# Reading the interface between a nanobody and flavodoxin

The starting design is a 118-residue nanobody that sets its three binding loops, CDR1, CDR2 and CDR3, against helices and adjoining loops of bacterial flavodoxin. All structures and outcomes here come from prediction, not measurement.

Target sequence: MKILLIYSSKTGNTKKVAEGIYKILPEGSVLAPVEDNVNPEEFDLIIIGFWVDKGIADEKARKYMKNIKGKKIGLFGTLGAYPDSEHAKKSMRRTKEIVEYENEIVGEFLCQGKIDSKLTKNFEKLPPNHPHAMTEETRKRHEEASKHPNEDDIEKAQSVFKDLIYSL

Starting binder sequence: EVQLVESGGGLVQAGGSLRLSCAASGFDVEYHAMGWYRQAPGKQRVVVASIGVSGRTKYPDSVKGRFTISRDNAKNTVYLQMNSLKPEDTAVYYCAKLLGRRKKASHWGQGTQVTVSS

Folding the sequences together gives this model.
Amino acid sequence: MKILLIYSSKTGNTKKVAEGIYKILPEGSVLAPVEDNVNPEEFDLIIIGFWVDKGIADEKARKYMKNIKGKKIGLFGTLGAYPDSEHAKKSMRRTKEIVEYENEIVGEFLCQGKIDSKLTKNFEKLPPNHPHAMTEETRKRHEEASKHPNEDDIEKAQSVFKDLIYSL
Amino acid sequence: EVQLVESGGGLVQAGGSLRLSCAASGFDVEYHAMGWYRQAPGKQRVVVASIGVSGRTKYPDSVKGRFTISRDNAKNTVYLQMNSLKPEDTAVYYCAKLLGRRKKASHWGQGTQVTVSS
């Protein structure tokens, strides 16, 4: 089985998870960023990593996904929101919709990733009543996200994709 | 939220052409499979065109070669170009957002009437 692990990463969160997953993949598996435009036709399983941007996979990941058909797809992503939140669930659902019409989704995983410090700084400057203003709840979420992706997240991602590969 | 608004229906003579439009909001048509369906009186709704995220299109034999589905991502709009129209093509035409491997419609427009006179 030929496996491609391809990822889109802005600040390194998704890359870190991708590198962790790669360690448990069979020898001969390919790891590449989406920018390399690796041809998906040569692979049986394509594992795609993204970060969540505006409630869906980031644009570079989406553009790569458009050209894939007739494949088994694994998805993993990183986001600032808690992975069991409604935002996380909706983001993964919307991302699945990109590929599920023409492909078979065989696994998925989400974890938190550190929120860009520029974004946190900009939100701290907003008036208290602004929709994006930092609150006690959002500060806690940003602080928790700063601890991710961690070794526990990577081990969980490895477990998901190891089990997936055995079942194929 | 997701909305689909069809337009471009009307009365046309057999052999004529018509272009239907489906303006979408609440999602990007570039990244979702879309379809056109039709429903004649007393019949069930049936697919007449689909377009995948990759751009691959499918048509039933009854309209293949006469109908073309396309999309304009900048306008977030899906089209159905219908040529060589026949009285049998008379129906309410619906735009749909498609989901899943089973190609089920998750959202529908309100429909636009197409009437082909002989």

Numbering runs sequentially along each chain, not by an antibody scheme. In CDR1, binder E30 forms a salt bridge with target K66, binder Y31 lies against target R62, K66 and I98, and binder H32 hydrogen-bonds to target E97. In CDR2, binder V53 and S54 engage target K66 and E102. In CDR3, binder K97 and L99 meet target E97. Binder A33, L98 and K103 gather around target Y101.

## The rim beside the target's loops

Trial 1. Does R to N at position 101 make this a better binder?

Result: No, it is predicted to be far worse, and the start remains the running best. Binder R101, in CDR3, only grazes target E100, N103 and E104. The variant cannot be placed reliably, and such light contacts do not explain the loss.

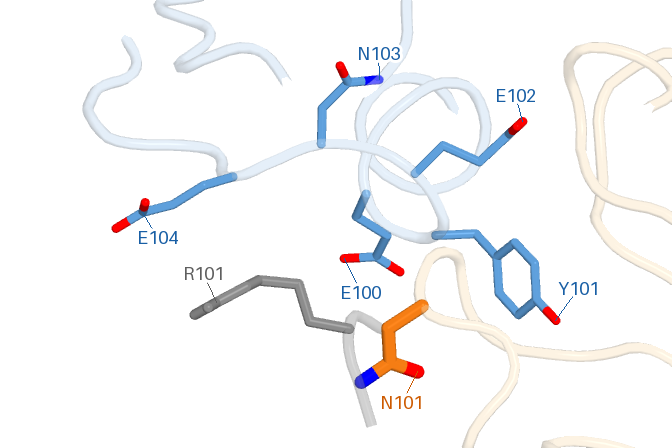
R to N at position 101, overlaid on the earlier pose, with the old side chain gray, the new one orange and target E100 to E104 blue. Only one of the repeated predictions is pictured each time, with dashes for its possible hydrogen bonds; a bond that most other predictions lack is treated as absent in the text.

Trial 2. With R to W at position 56, is predicted binding better or worse than in the running best?

Result: Worse; predicted binding drops, so R stays. This CDR2 arginine brushes target K69 and E102, while the variant has no dependable pose. A rigid ring may fit this charged edge less easily than a flexible chain.

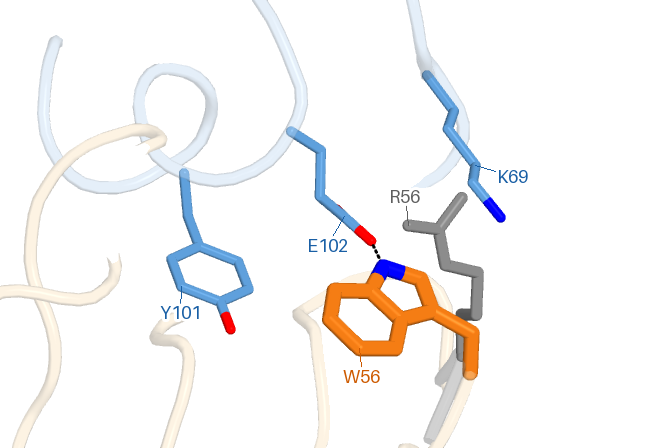
R to W at position 56, with target K69, Y101 and E102.

Trial 3. Were the binder to carry R to Q at position 101, how would it fare?

Result: Likely on par with the running best, which is retained. Glutamine trades arginine's glancing contacts for a hydrogen bond to the backbone of target N103. It is one carbon longer than asparagine, so reach may matter more than charge here.

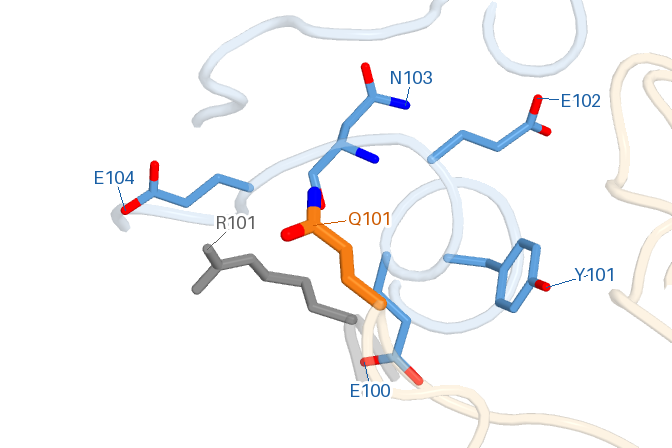
R to Q at position 101, with target E100 to E104.

## Around target Y101, E102 and K66

Trial 4. Say we put A to F at position 33 into the binder. Gain, loss or no real change?

Result: A large predicted loss, so A stays. Binder A33, in CDR1, rests its methyl group on target Y101. No convincing pose emerges with phenylalanine, suggesting too little room for another ring.

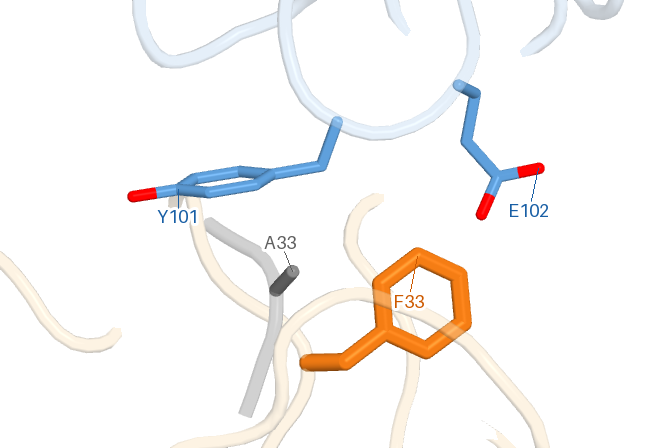
A to F at position 33, with target Y101 and E102.

Trial 5. Is weaker binding predicted for V to P at position 53?

Result: No, far better binding is predicted, and this becomes the running best. In CDR2, valine touches target K66 and I98 and makes a backbone hydrogen bond to target E102. Proline, which lacks a backbone NH, instead nestles against target K66, Y101 and E102.

Binder E30 gains a salt bridge with target K63 and binder S54 reaches target K69, although binder framework residue R71 nears the similarly charged target K66. Proline's ring may hold the loop in a shape that suits this surface.

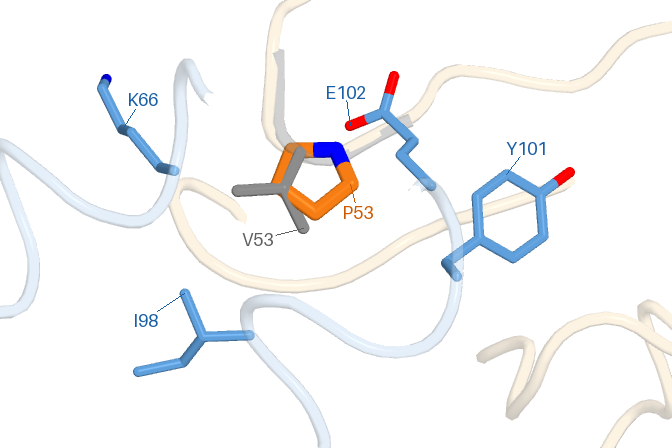
V to P at position 53, with target K66, I98, Y101 and E102.

Trial 6. How does S to N at position 54 affect recognition of the target?

Result: Predicted recognition suffers greatly, and S stays. Binder S54 bonds backbone to backbone with target K66, touches K69, and hydrogen-bonds to E102 through both backbone and side chain. The variant's placement is uncertain; asparagine may be too large for this close network.

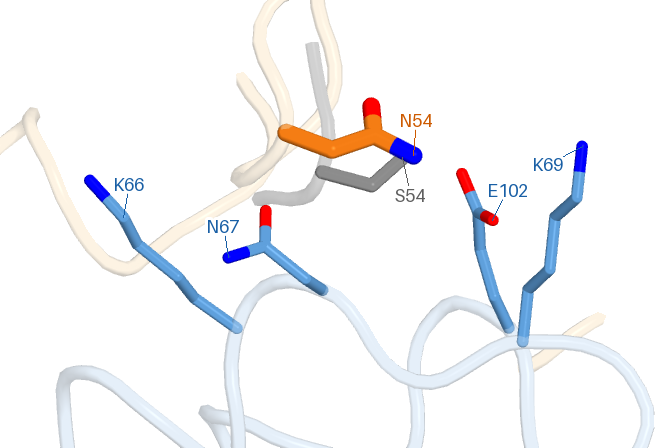
S to N at position 54, with target K66, N67, K69 and E102.

Trial 7. Does G to L at position 52 improve the binder?

Result: No, it is predicted to be worse, so G stays. Leucine presses on target Y101 and E102, which glycine hardly reaches. Binder R56, L98 and G100 gain polar contacts, but binder P53 loses contact with target E102, and binder S54 loses its backbone bond to that residue and its contact with target K69. The added bulk seems to unsettle its CDR2 neighbours.

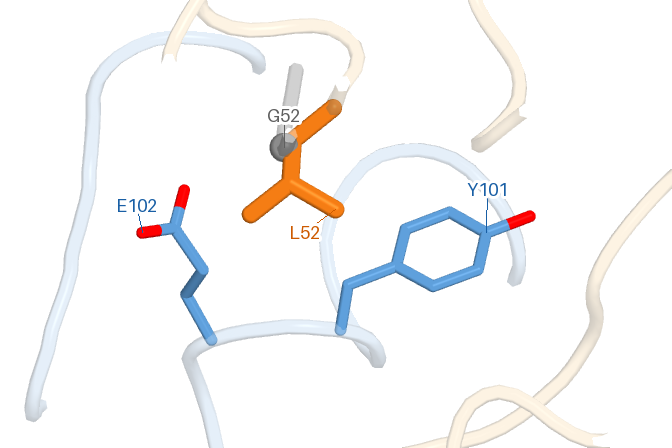
G to L at position 52, with target Y101 and E102.

Trial 8. Is predicted binding better or worse with P to N at position 53?

Result: Worse; modelled binding drops, and P stays. Asparagine gives up proline's packing against target K66 and Y101, touches I98 and E102, and hydrogen-bonds to E102 and the backbones of K66 and I68. Binder E30 loses its salt bridge with target K63. The new hydrogen bonds may not compensate for proline's rigidity.

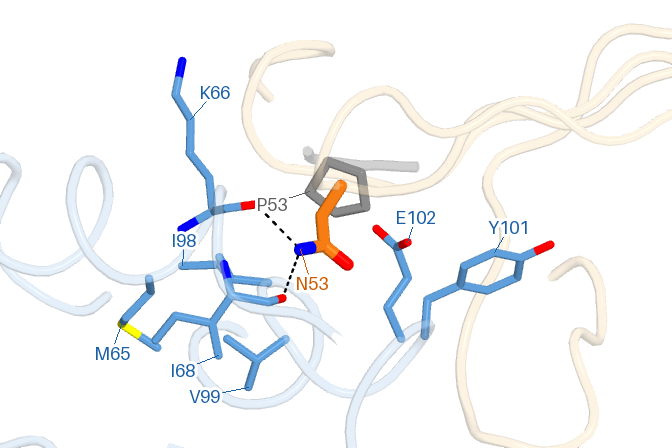
P to N at position 53, with target residues including K66, I68, I98, Y101 and E102.

## Along the target's helices

Trial 9. How would the binder fare with H to N at position 32?

Result: Likely better, and the replacement joins P53 in the running best. The CDR1 histidine leans on target E97, whereas asparagine scarcely meets it. A smaller polar group may ease crowding, but the contacts alone do not explain the gain.

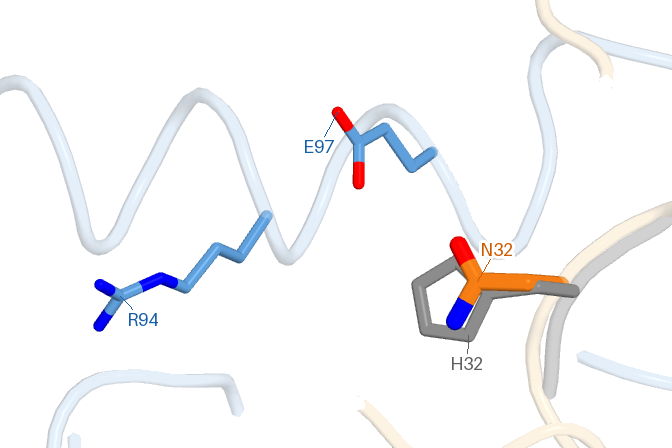
H to N at position 32, with target R94 and E97.

Trial 10. Say we introduce Y to W at position 31. Gain, loss or no real change?

Result: A large computed loss, so Y stays. Both rings lie against target R62, K66 and I98. With tryptophan, however, binder E30 and P53 no longer pack against target K66, and binder S54 leaves target K69. Despite new contacts elsewhere, the larger ring appears to disturb the fit of CDR1 and CDR2.

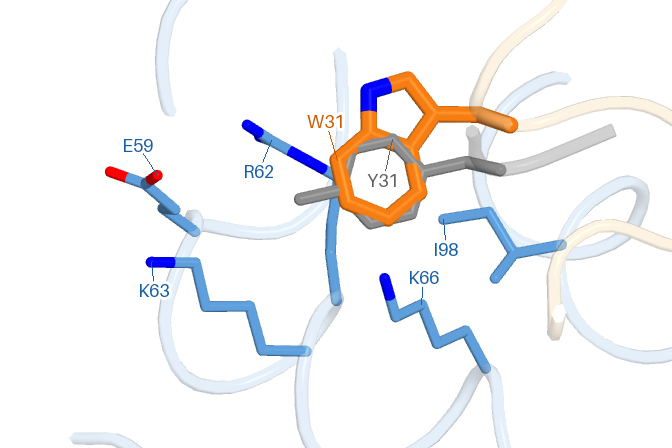
Y to W at position 31, with target E59, R62, K63, K66 and I98.

Trial 11. Is L to V at position 99 expected to weaken binding?

Result: No, comparable binding is expected, and L is retained. Either CDR3 side chain rests on target E97, and the variant adds a hydrogen bond from binder Y31 to target K63. The shorter hydrophobic group seems sufficient.

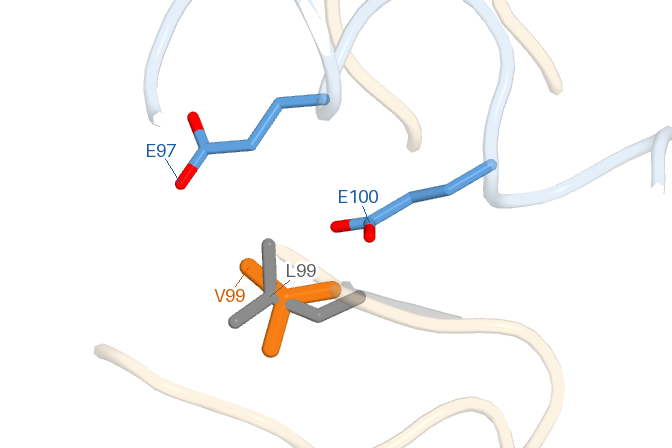
L to V at position 99, with target E97 and E100.

## Target Y101 and the K69 loop

Trial 12. With binder N32 now present, what does S to N at position 54 do to recognition?

Result: Recognition again suffers greatly in the prediction, and S stays. Asparagine keeps the backbone bond with target K66 and a side-chain bond to E102, but loses serine's backbone bond to E102 and its contact with K69. Binder E30 also stops packing against target K66. Serine's compactness probably lets these contacts form together.

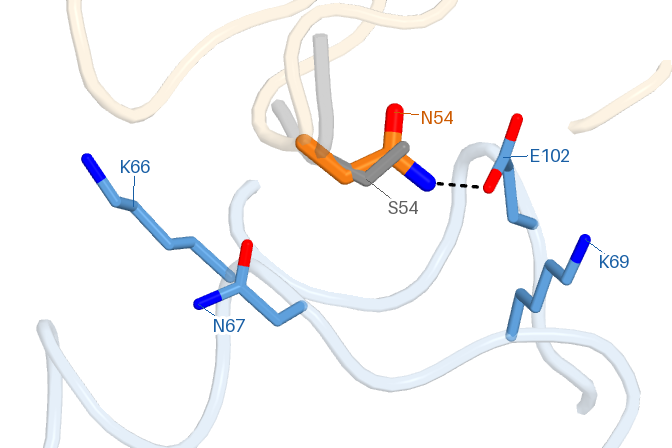
S to N at position 54, with target K66, N67, K69 and E102.

Trial 13. Does A to L at position 33 make a better binder?

Result: No, a far worse one is predicted, so A stays. Leucine still touches target Y101, but binder S50 loses its hydrogen bond to that tyrosine and binder L98 loses its packing there. Target E102 gains a salt bridge with binder R56 but loses the backbone bond from binder S54. Leucine plausibly crowds out the tyrosine's other partners.

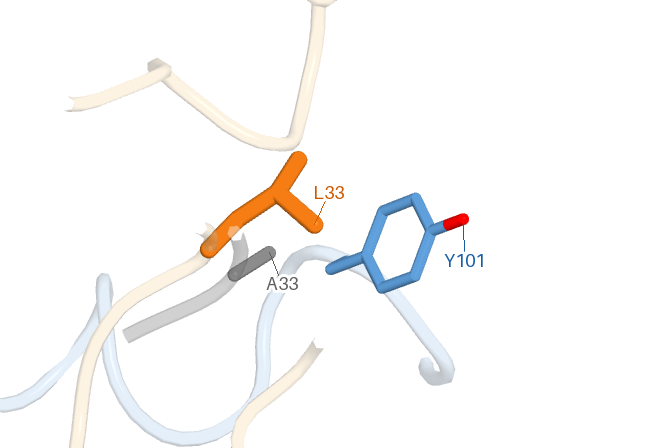
A to L at position 33, with target Y101.

Trial 14. Does K to G at position 103 leave predicted binding better or worse?

Result: Better; predicted binding improves, and G103 joins P53 and N32 in the running best. The CDR3 lysine lies against target Y101, while glycine makes almost no contact. Removing the long chain may relieve crowding or let the loop bend more easily, though no new contact accounts for the gain.

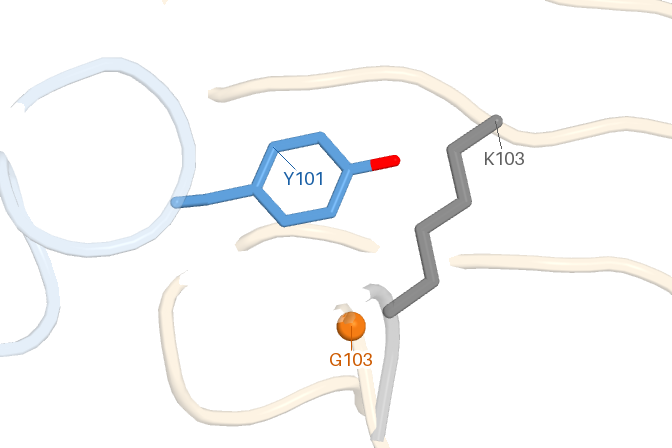
K to G at position 103, with target Y101.

Trial 15. Were the binder to carry A to W at position 33, how would it compare?

Result: Likely far worse than the running best, which stands. The binder adopts a different pose, in which tryptophan merely skims target R93 and E100 in place of alanine's contact with Y101. As with phenylalanine and leucine, the space appears too tight.

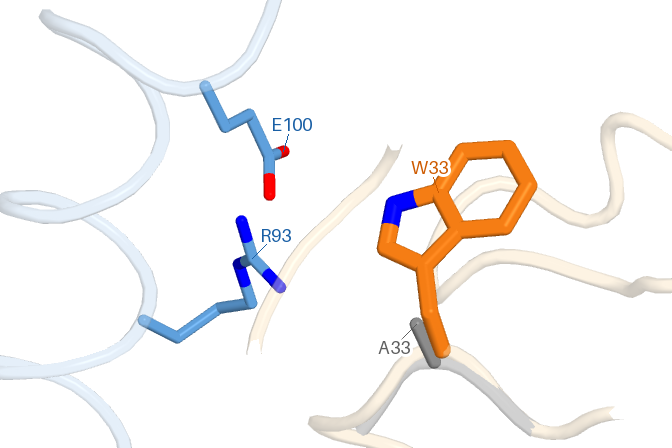
A to W at position 33, with the old binder laid onto the new pose and target R93 and E100 drawn.

Trial 16. Say we make R to E at position 56. Gain, loss or no real change?

Result: No real change is predicted, and R is retained. Both side chains touch target K69. Glutamate adds a salt bridge to it but also approaches the negative target E102, so attraction and repulsion may cancel.

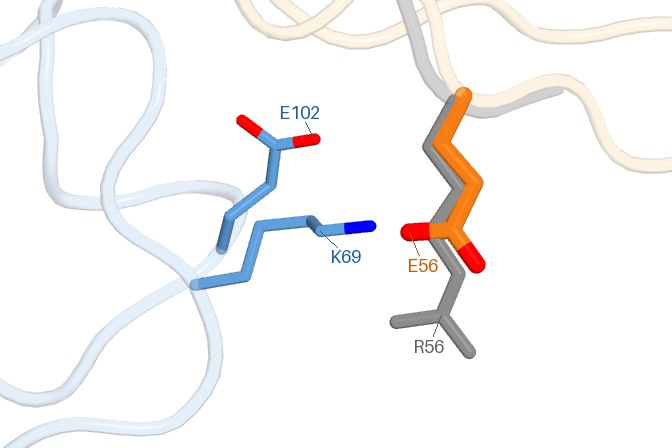
R to E at position 56, with target K69 and E102.

## CDR3 against target E100 to E104

Trial 17. Is weaker binding expected with G to L at position 100?

Result: Yes, much weaker binding is predicted, so G stays. Glycine's backbone hydrogen bond to target E100 gives way to leucine packing on that residue. Binder L99 loses target E97, and binder R101 loses target N103 and E104. Glycine probably permits a close approach that positions both neighbours.

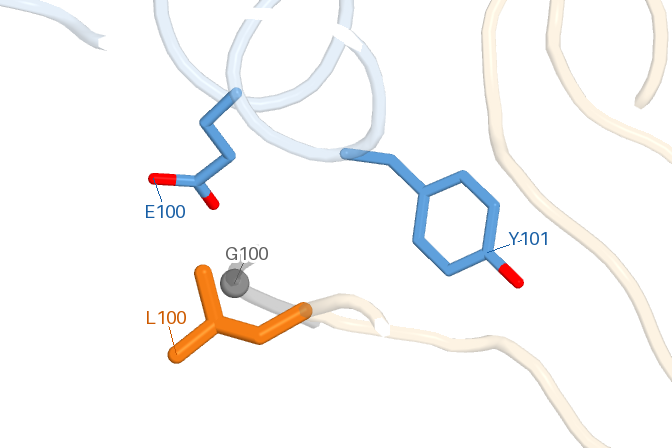
G to L at position 100, with target E100 and Y101.

Trial 18. What is the effect of R to L at position 101 on recognition?

Result: Modelled recognition suffers greatly, and R stays. In the running best, binder R101 lies against target N103 and forms a salt bridge with target E104. Leucine keeps neither, making only a backbone-to-backbone bond with target E100. Together with the earlier asparagine and glutamine variants, this suggests a need for both length and polarity.

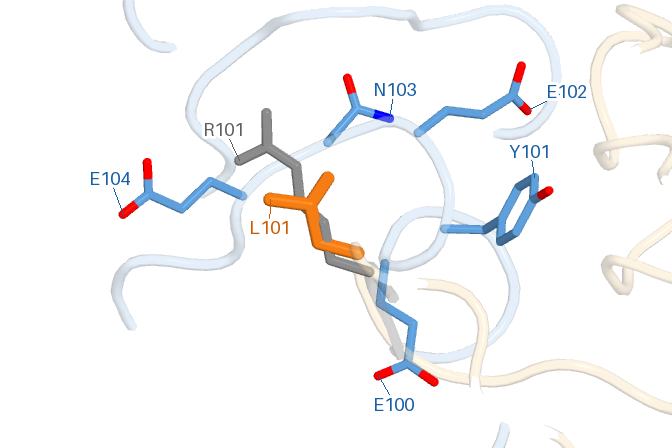
R to L at position 101, with target E100 to E104.

## The whole interface

The overall best design carries V to P at position 53, H to N at position 32 and K to G at position 103. It is predicted to bind far better than the start, and its interface is modelled with confidence.

Final binder sequence: EVQLVESGGGLVQAGGSLRLSCAASGFDVEYNAMGWYRQAPGKQRVVVASIGPSGRTKYPDSVKGRFTISRDNAKNTVYLQMNSLKPEDTAVYYCAKLLGRRGKASHWGQGTQVTVSS

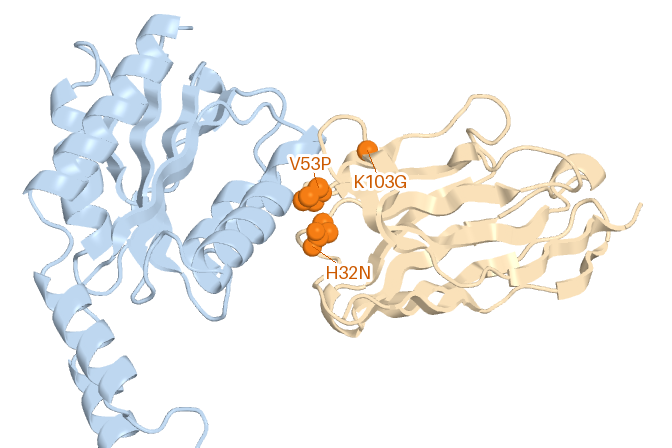
The final complex, with the target pale blue, the binder pale orange and side chains that differ from the start as orange spheres.

Against this target, the predictions favor a close fit made with compact residues. Target Y101 is held by binder A33, S50 and L98, with alanine apparently leaving room for the other two. Around target K66 and E102, the favored binder has glycine at 52, a rigid proline at 53 and a small, hydrogen-bonding serine at 54, supported by the charge of E30 and the ring of Y31.

Along the target's acidic stretch, the models favor binder K97 and a leucine or valine at 99 beside target E97, glycine at binder position 100, and a long polar side chain at 101. Binder positions 32 and 103 do better with the smaller asparagine and glycine, while 56 accepts either charge.

The predictions argue against enlarging binder positions 31, 33, 52, 54 or 100, against tryptophan at 56, and against a short or hydrophobic side chain at 101. A replacement that adds contacts can still lower predicted binding when its neighbours lose theirs.